Mutating an antibody Fv against a DapH/DapD/GlmU-related protein

The target was a DapH/DapD/GlmU-related protein from Erysipelotrichales: MDFLKRAQGLEFAYPIVIEDDVWLGANVIVMPGITIGKGAVIGAGSIVTKNIPPYVVAYGNPCQVQKKLIEDKA

The starting Fv, numbered sequentially along each chain: VH: EVQLVESGGGLVKPGGSLKLSCAASGFTFSDYIMSWVRQSPEKRLEWVATIQQVFGEQYYPDSVKGRFTISRDNAKNTLYLQMSSLRSDDTAIYYCTRGRITNRQFAYWGQGTILTVSS VL: DIVVTQSPKFMSTSAGDRVSITCKARQDISDKLNWYQQKPGQSPKLLIYRASNRNTGVPDRFTGSGSGTDFTLTISSVQSEDVADYFCQQYYNDLLTFGAGTKLELK

Predicted starting complex, target first:
């Protein structure tokens, strides 16, 4: 199995990257190869099938960006 | 400017109930994680509840789980803490706090409201 | 729960002195530590977030450092307005915990 994939020069693994300060609600599912950007808020029960940009609220199935957040400067 | 004003504290007997309120202004309330943090007479700080801005997902430590309920009314810019089965060790100043991300979850604090639980 | 332990519990110093307050976690918490200042009669305020980042309006004399298990808050030249209680707080997991506090006074 893995021999043929390595022989083609392909990586079989599709890592998930969750950047700093991300809030994941309960029961969020993230597909392989997805990056969730810094400071994103992902609503409970979401199915994340595409990369999520930083500083947004996103939710749903499929998970969609709902609102942009302004970084809190105080 | 950001303002958080707590109210509803008072004297309650053990086993009693009380509901705290926090009036928020100066920001878009619905964008922010809101929390309650309490400070005992011995000055110990303890986080007691957080409510997330998306779907109102709620989080509690074991010390209050099942007895306290955090809620928010985004139309009224108000955060609540419903407390029941109160004990003497719930005596504290209760602070309303605002955050958006986990590393700044307690970035703004109100002045606090005092709960005393005593026979 | 992730216990964080502060030391010292009490510190008496002179204006202009350099002071350090430590916070030690019982497990590796990466850089997931905040520091708070509470002046007499006031609510706590966020001083340092994510181990080393000064919050808005915090003077340069306050420096946070460390990662893993050992964290330090340093005040390079203590001023009279720095008389306060100082607390660390970890957020490595969803069970947020505070240190017991350090009281700083001037002689």
């Amino acid at each position: 199995m893995d021999f043929l994939k390595r022989a083609q020069g392909l990586e079989f693994a599709y890592p998930i990257v969750i950047e700093d300060d991300v809030w994941l609600g309960a029961n969020v599912i993230v597909m392989p190869g997805i990056t969730i950007g810094k400071g994103a808020v992902i609503g409970a029960g979401s199915i994340v099938t595409k990369n999520i940009p930083p500083y947004v609220v996103a939710y749903g199935n499929p998970c969609q960006v709902q609102k942009k957040l302004i970084e809190d400067k105080a | 400017e950001v303002q958080l004003v707590e109210s509803g504290g008072g004297l309650v007997k053990p086993g009693g109930s009380l509901k705290l309120s926090c009036a928020a202004s100066g920001f878009t309330f619905s964008d922010y994680i809101m929390s309650w943090v309490r400070q005992s007479p011995e000055k110990r700080l303890e986080w007691v509840a957080t409510i997330q801005q998306v779907f109102g997902e709620q989080y509690y430590p074991d010390s209050v789980k099942g007895r306290f309920t955090i809620s928010r009314d985004n139309a009224k810019n108000t955060l609540y803490l419903q407390m029941s089965s109160l004990r003497s060790d719930d005596t504290a100043i209760y602070y309303c706090t605002r955050g958006r991300i986990t590393n700044r979850q307690f970035a703004y604090w109100g002045q606090g409201t005092i709960l005393t639980v005593s026979s | 729960d992730i216990v964080v332990t502060q030391s010292p519990k009490f510190m008496s110093t002179s204006a202009g002195d350099r002071v350090s307050i430590t916070c030690k976690a019982r497990q590796d918490i990466s850089d997931k530590l905040n520091w708070y200042q509470q002046k007499p009669g006031q609510s706590p305020k966020l001083l340092i977030y994510r181990a080393s980042n000064r919050n808005t309006g915090v003077p340069d004399r306050f420096t946070g450092s460390g990662s893993g298990t050992d964290f330090t808050l340093t005040i390079s030249s203590v001023q009279s307005e720095d008389v306060a209680d100082y607390f660390c707080q970890q957020y490595y997991n969803d069970l947020l915990t505070f240190g017991a506090g350090t009281k700083l006074e001037l002689k």

All structures and binding effects here, however plausible, were computed rather than measured.

The first step made heavy-chain I to A at position 33, V to Y at 54 and R to N at 98, and predicted binding ended up worse. I33 had packed on target W23, V54 on target G43, V57 and Y59, and R98 had paired with target D72. The variant could not be placed reliably, so blame was hard to assign.

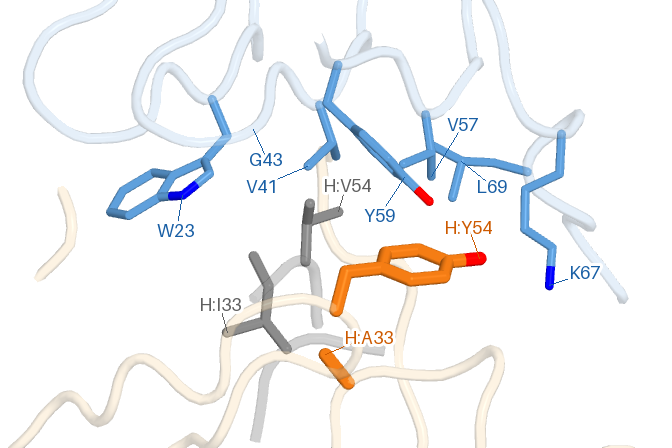
Heavy-chain V54Y and I33A near target W23, V57 and Y59, with old side chains gray, new ones orange and target residues blue. Each close-up shows one of several predicted models, with close polar atoms joined by dashes; the text goes by what most predictions agree on, which may be fewer bonds.

Heavy-chain V to P at position 54, F to R at 55 and R to D at 104 were classed together as reducing predicted affinity. No dependable pose emerged. V54 and F55 had covered target G43 and Y59, a patch that may suit proline and a charged side chain poorly.

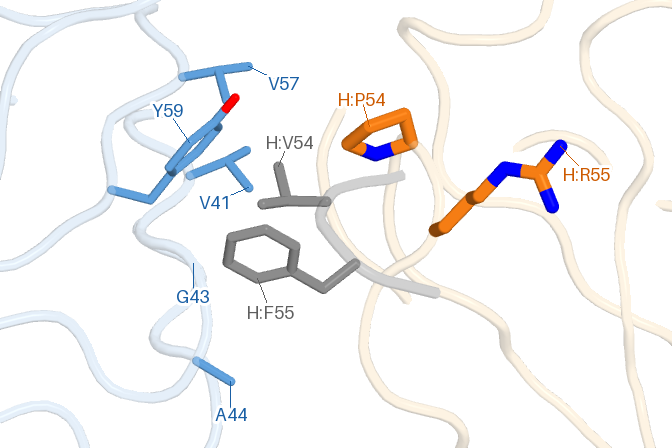
Heavy-chain V54P and F55R laid onto the earlier pose, with target G43, V57 and Y59.

With heavy-chain Y to H at position 32 and E to L at 57, modelled engagement fell below the running best. Y32 had grazed target D72, and E57 had hydrogen-bonded to the backbone of target A26. A leucine side chain cannot do that, though the uncertain pose left the cause open.

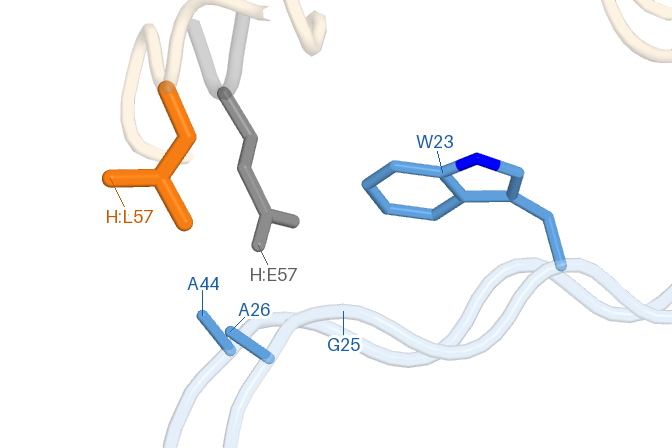
Heavy-chain E57L with target G25 and A26.

Heavy-chain D to L at position 31 and R to M at 100, with light-chain R to N at 50, hurt predicted binding. The placement was doubtful, but neutral replacements could not keep the salt bridges from heavy-chain D31 to target K67 and light-chain R50 to target D20.

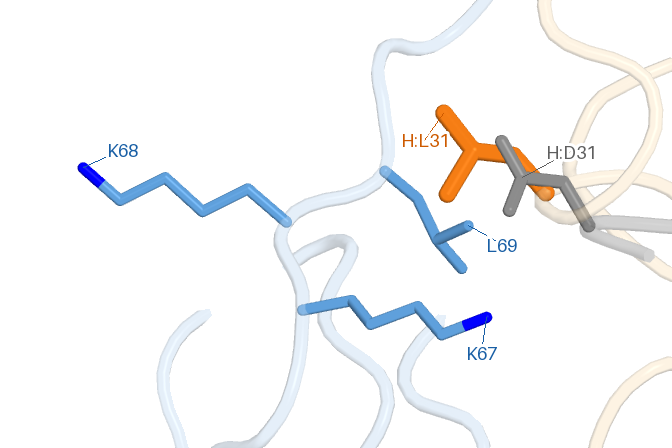
Heavy-chain D31L with target K67 and L69.

As for heavy-chain D to N at position 31, R to N at 98 and Y to S at 108, the binder was predicted to bind worse. Its orientation was unresolved. Asparagine stayed polar but lacked the charges that had paired with target K67 and D72, a plausible cost.

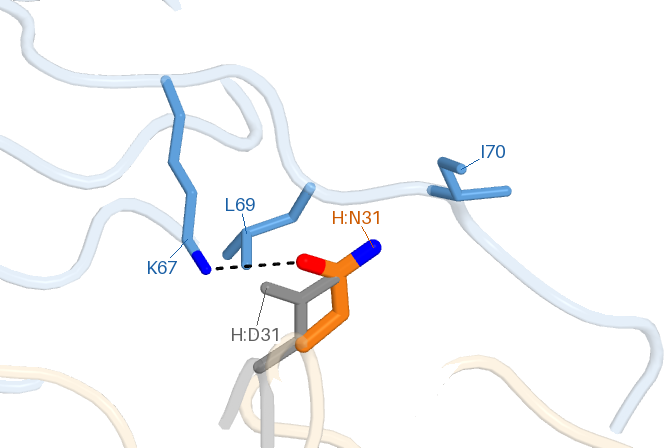
Heavy-chain D31N with target K67 and L69.

Heavy-chain Q to H at position 53 and R to G at 100, plus light-chain R to F at 50, lowered predicted affinity. The heavy-chain residues had made only glancing contacts, so I suspected the removal of R50's salt bridge to target D20, without a trustworthy model to check.

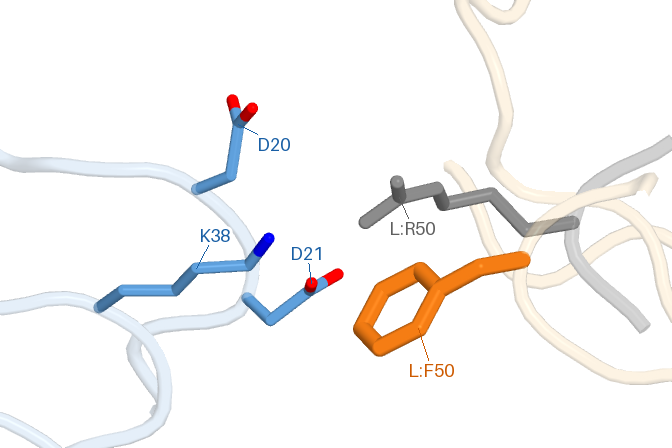
Light-chain R50F with target D20, D21 and K38.

Heavy-chain E to Q at position 57, I to V at 101 and N to T at 103 reduced computed engagement. I101 and N103 had only brushed target G39 and D21, respectively. No convincing complex formed, and the contacts did not explain why such conservative mutations fared poorly.

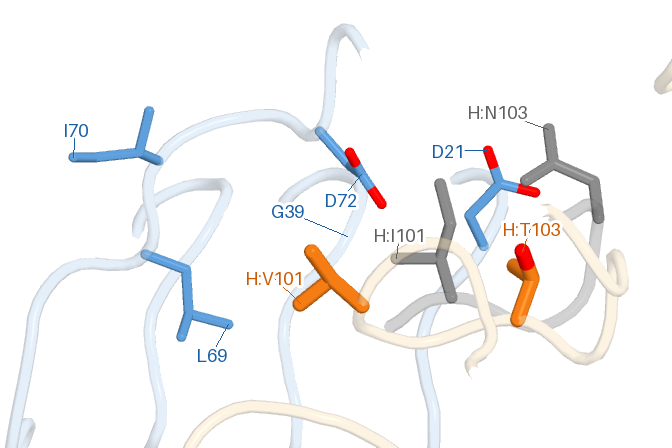
Heavy-chain I101V and N103T laid onto the earlier pose, with target D21 and G39.

Heavy-chain I to N at position 101 and light-chain D to N at 94 helped predicted binding and became the running best. N101 packed on target D72, and N94, previously without a steady partner, grazed target W23. Heavy-chain R100 gained a salt bridge to target D21, and T102 packed on target V41. A polar residue at 101 may have seated the loop better on this acidic surface, though neither mutation was tested alone.

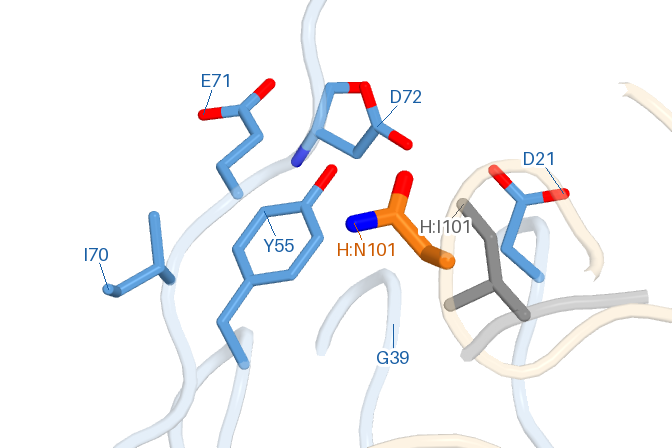
Heavy-chain I101N with target D21, G39 and D72.

With heavy-chain I to L at position 33, T to Y at 102 and N to T at 103, predicted binding ended up better, and all were carried forward. T102 had contacted target G39, V41 and the D21 backbone. Y102 packed on target V41, Y55, L69 and I70 and hydrogen-bonded to the I70 backbone. Covering that hydrophobic patch probably outweighed looser contact between L33 and target W23, and the lost hydrogen bond from position 103 to target D21.

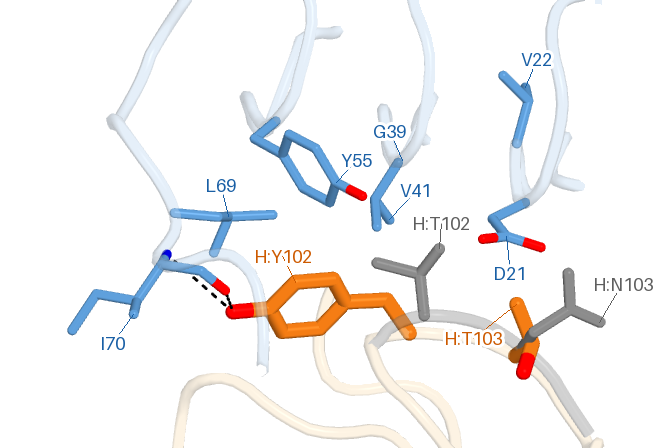
Heavy-chain T102Y and N103T with target D21, V41, Y55, L69 and I70.

Heavy-chain R to K at position 100, Y to A at 102 and T to S at 103 came out as affinity-reducing in the prediction. K100 turned from target D21 to the backbone of target D72 through A74, A102 left the hydrophobic patch, and S103 held no steady contact. The new hydrogen bonds apparently could not make up for the lost packing and salt bridge.

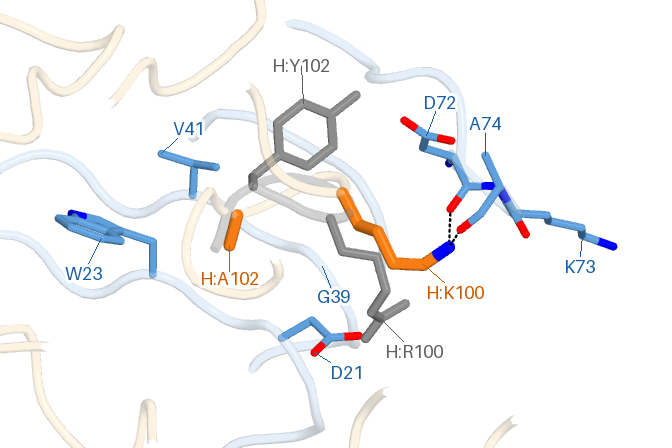
Heavy-chain Y102A and R100K with target D21, V41 and D72.

For heavy-chain R to F at position 100, N to V at 101 and Y to P at 102, modelled engagement was reduced. F100 took over much of the tyrosine's patch, while P102 lay on target D21 and W23. However, V101 lost the hydrogen bonds to target D72, and salt bridges to target D21 and D20 disappeared. Covering the patch seemed insufficient without those polar contacts.

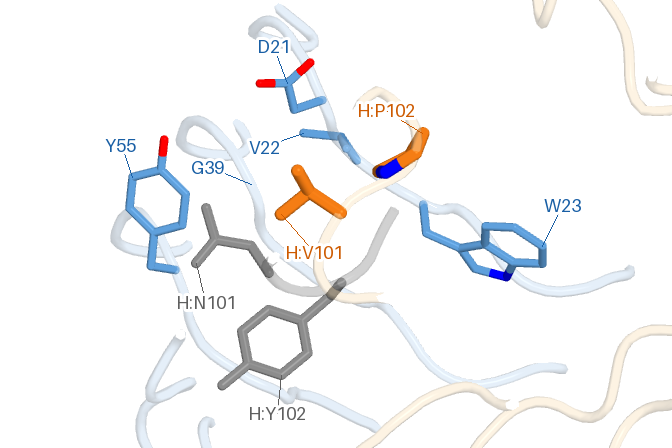
Heavy-chain Y102P and N101V, with the old binder laid onto the new pose, near target D21, W23 and Y55.

Heavy-chain E to L at position 57 and Y to F at 102 hurt predicted binding badly, leaving no credible pose. Phenylalanine kept the ring but lacked the hydroxyl, the likely donor to the target I70 backbone. E57, by then packed on target A44, changed too, so the hydroxyl's importance remained unproven.

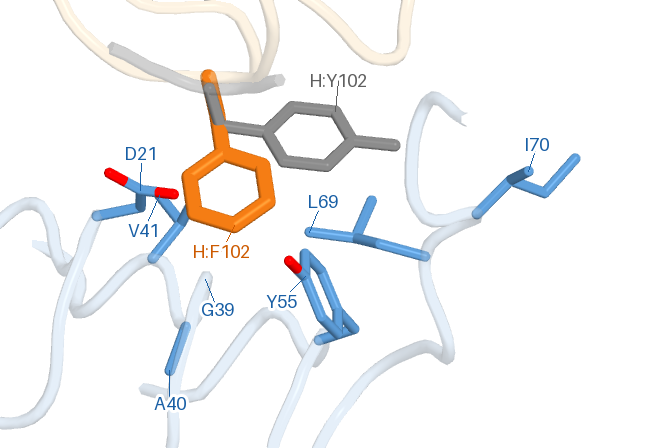
Heavy-chain Y102F laid onto the earlier pose, with target V41, Y55, L69 and I70.

As for heavy-chain E to M at position 57, N to V at 101 and Y to T at 102, predicted binding ended up far worse. The model was too uncertain to read, but returning to threonine presumably uncovered the hydrophobic patch, and valine offered no polar side chain to target D72.

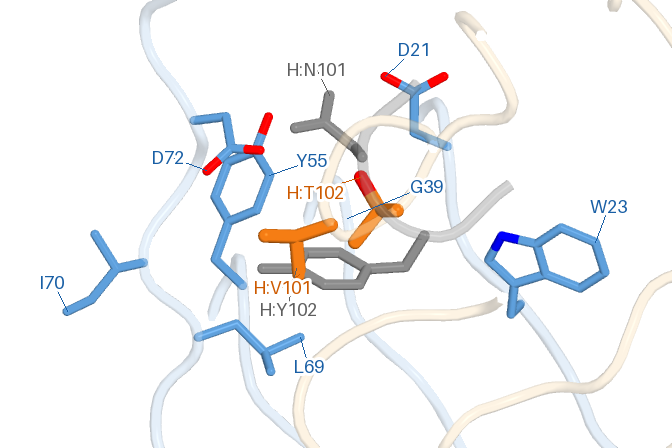
Heavy-chain Y102T and N101V with target Y55, I70 and D72.

Heavy-chain D to M at position 31 and Y to M at 102 sharply lowered predicted affinity. No binding mode was well defined. Methionine could supply neither the charge for target K67 nor an aromatic ring with a hydroxyl, and either loss might have mattered.

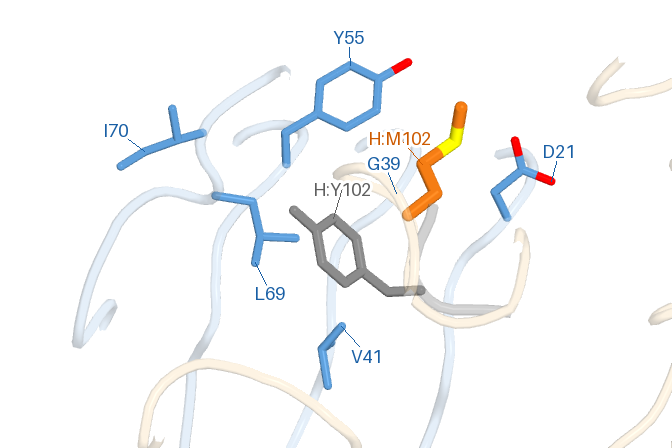
Heavy-chain Y102M with target V41, Y55, L69 and I70.

With heavy-chain G to E at position 56 and R to Y at 104, plus light-chain D to N at 31, computed engagement improved greatly, giving a new running best. R104 had lacked a steady partner, whereas Y104 packed on and hydrogen-bonded to target W23. Light-chain N31 removed a negative charge beside target D20, and light-chain N94 gained a hydrogen bond to target W23. Heavy-chain E56 made no steady contact, so added packing and relieved repulsion were the likelier contributors.

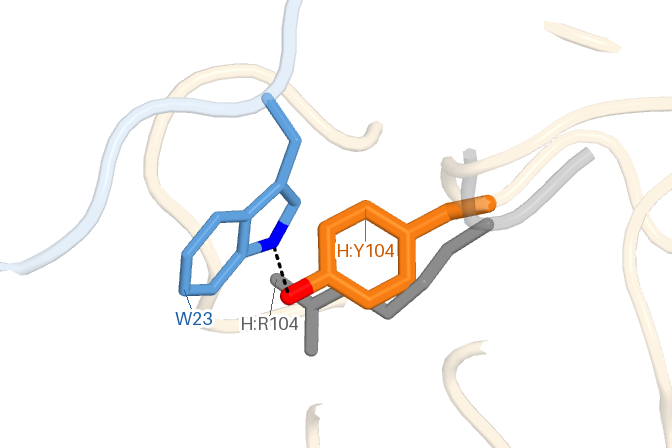
Heavy-chain R104Y with target W23.

Heavy-chain Y to D at position 59 and Y to G at 102 hurt predicted binding severely. D59 only skimmed target W23, where the tyrosine had packed, and G102 made no steady contact. Heavy-chain N101 also let go of target D21. Removing the rings probably weakened both hydrophobic anchors at once.

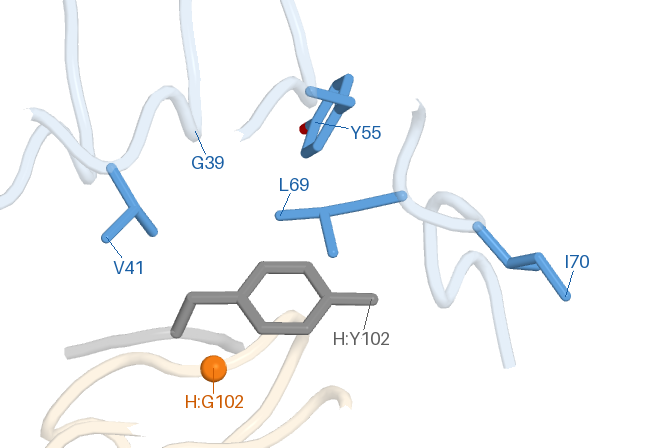
Heavy-chain Y102G with target V41, Y55, L69 and I70.

As for heavy-chain T to S at position 28 and Q to M at 52, the binder was predicted to bind far worse. Position 28 stayed out of steady contact, and M52 packed on target W23 as glutamine had. Elsewhere, heavy-chain Y32, L33 and V54 lost contacts with target D72, W23 and V57, respectively, while R100 gained a salt bridge to target D72. That suggested a shifted fit but did not readily explain so large a drop.

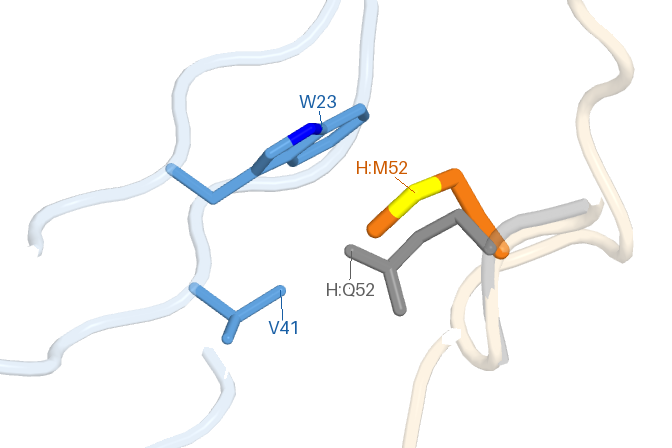
Heavy-chain Q52M with target W23 and V41.

The best design overall came from step 15, with a confident modelled interface and far better predicted binding than the start. It carried heavy-chain I33L, G56E, I101N, T102Y, N103T and R104Y, and light-chain D31N and D94N.

Its sequence: VH: EVQLVESGGGLVKPGGSLKLSCAASGFTFSDYLMSWVRQSPEKRLEWVATIQQVFEEQYYPDSVKGRFTISRDNAKNTLYLQMSSLRSDDTAIYYCTRGRNYTYQFAYWGQGTILTVSS VL: DIVVTQSPKFMSTSAGDRVSITCKARQDISNKLNWYQQKPGQSPKLLIYRASNRNTGVPDRFTGSGSGTDFTLTISSVQSEDVADYFCQQYYNNLLTFGAGTKLELK

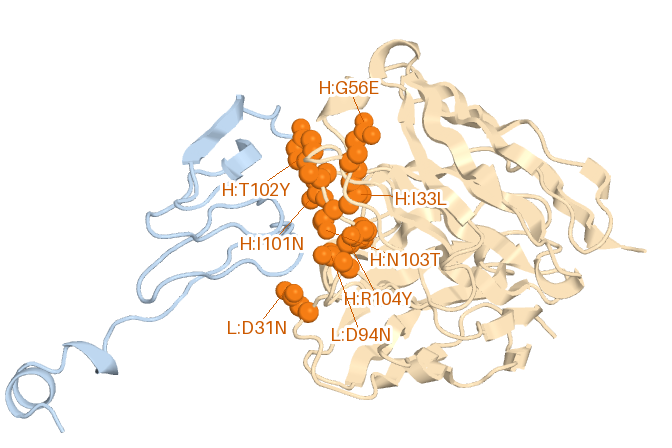
The final complex, with the target pale blue, the binder pale orange and mutated side chains as orange spheres.

The predictions favored covering the target's hydrophobic surfaces with side chains that could also hydrogen-bond. Heavy-chain Y102 served the patch of target V41, Y55, L69 and I70. Target W23 was surrounded by heavy-chain L33, Q52, Y59 and Y104 and light-chain N94, while nonpolar heavy-chain V54 and F55 covered the area around target G43 and Y59.

They also favored complementary charges: heavy-chain D31 for target K67, heavy-chain R98 for target D72, and heavy-chain R100 and light-chain R50 for target D21 and D20, with polar heavy-chain N101 alongside. They argued against replacing heavy-chain Y102, neutralizing those salt bridges or keeping an acid at light-chain 31, and for caution at heavy-chain 52 and 57. Since mutations always came in groups, each single-position preference remained an inference.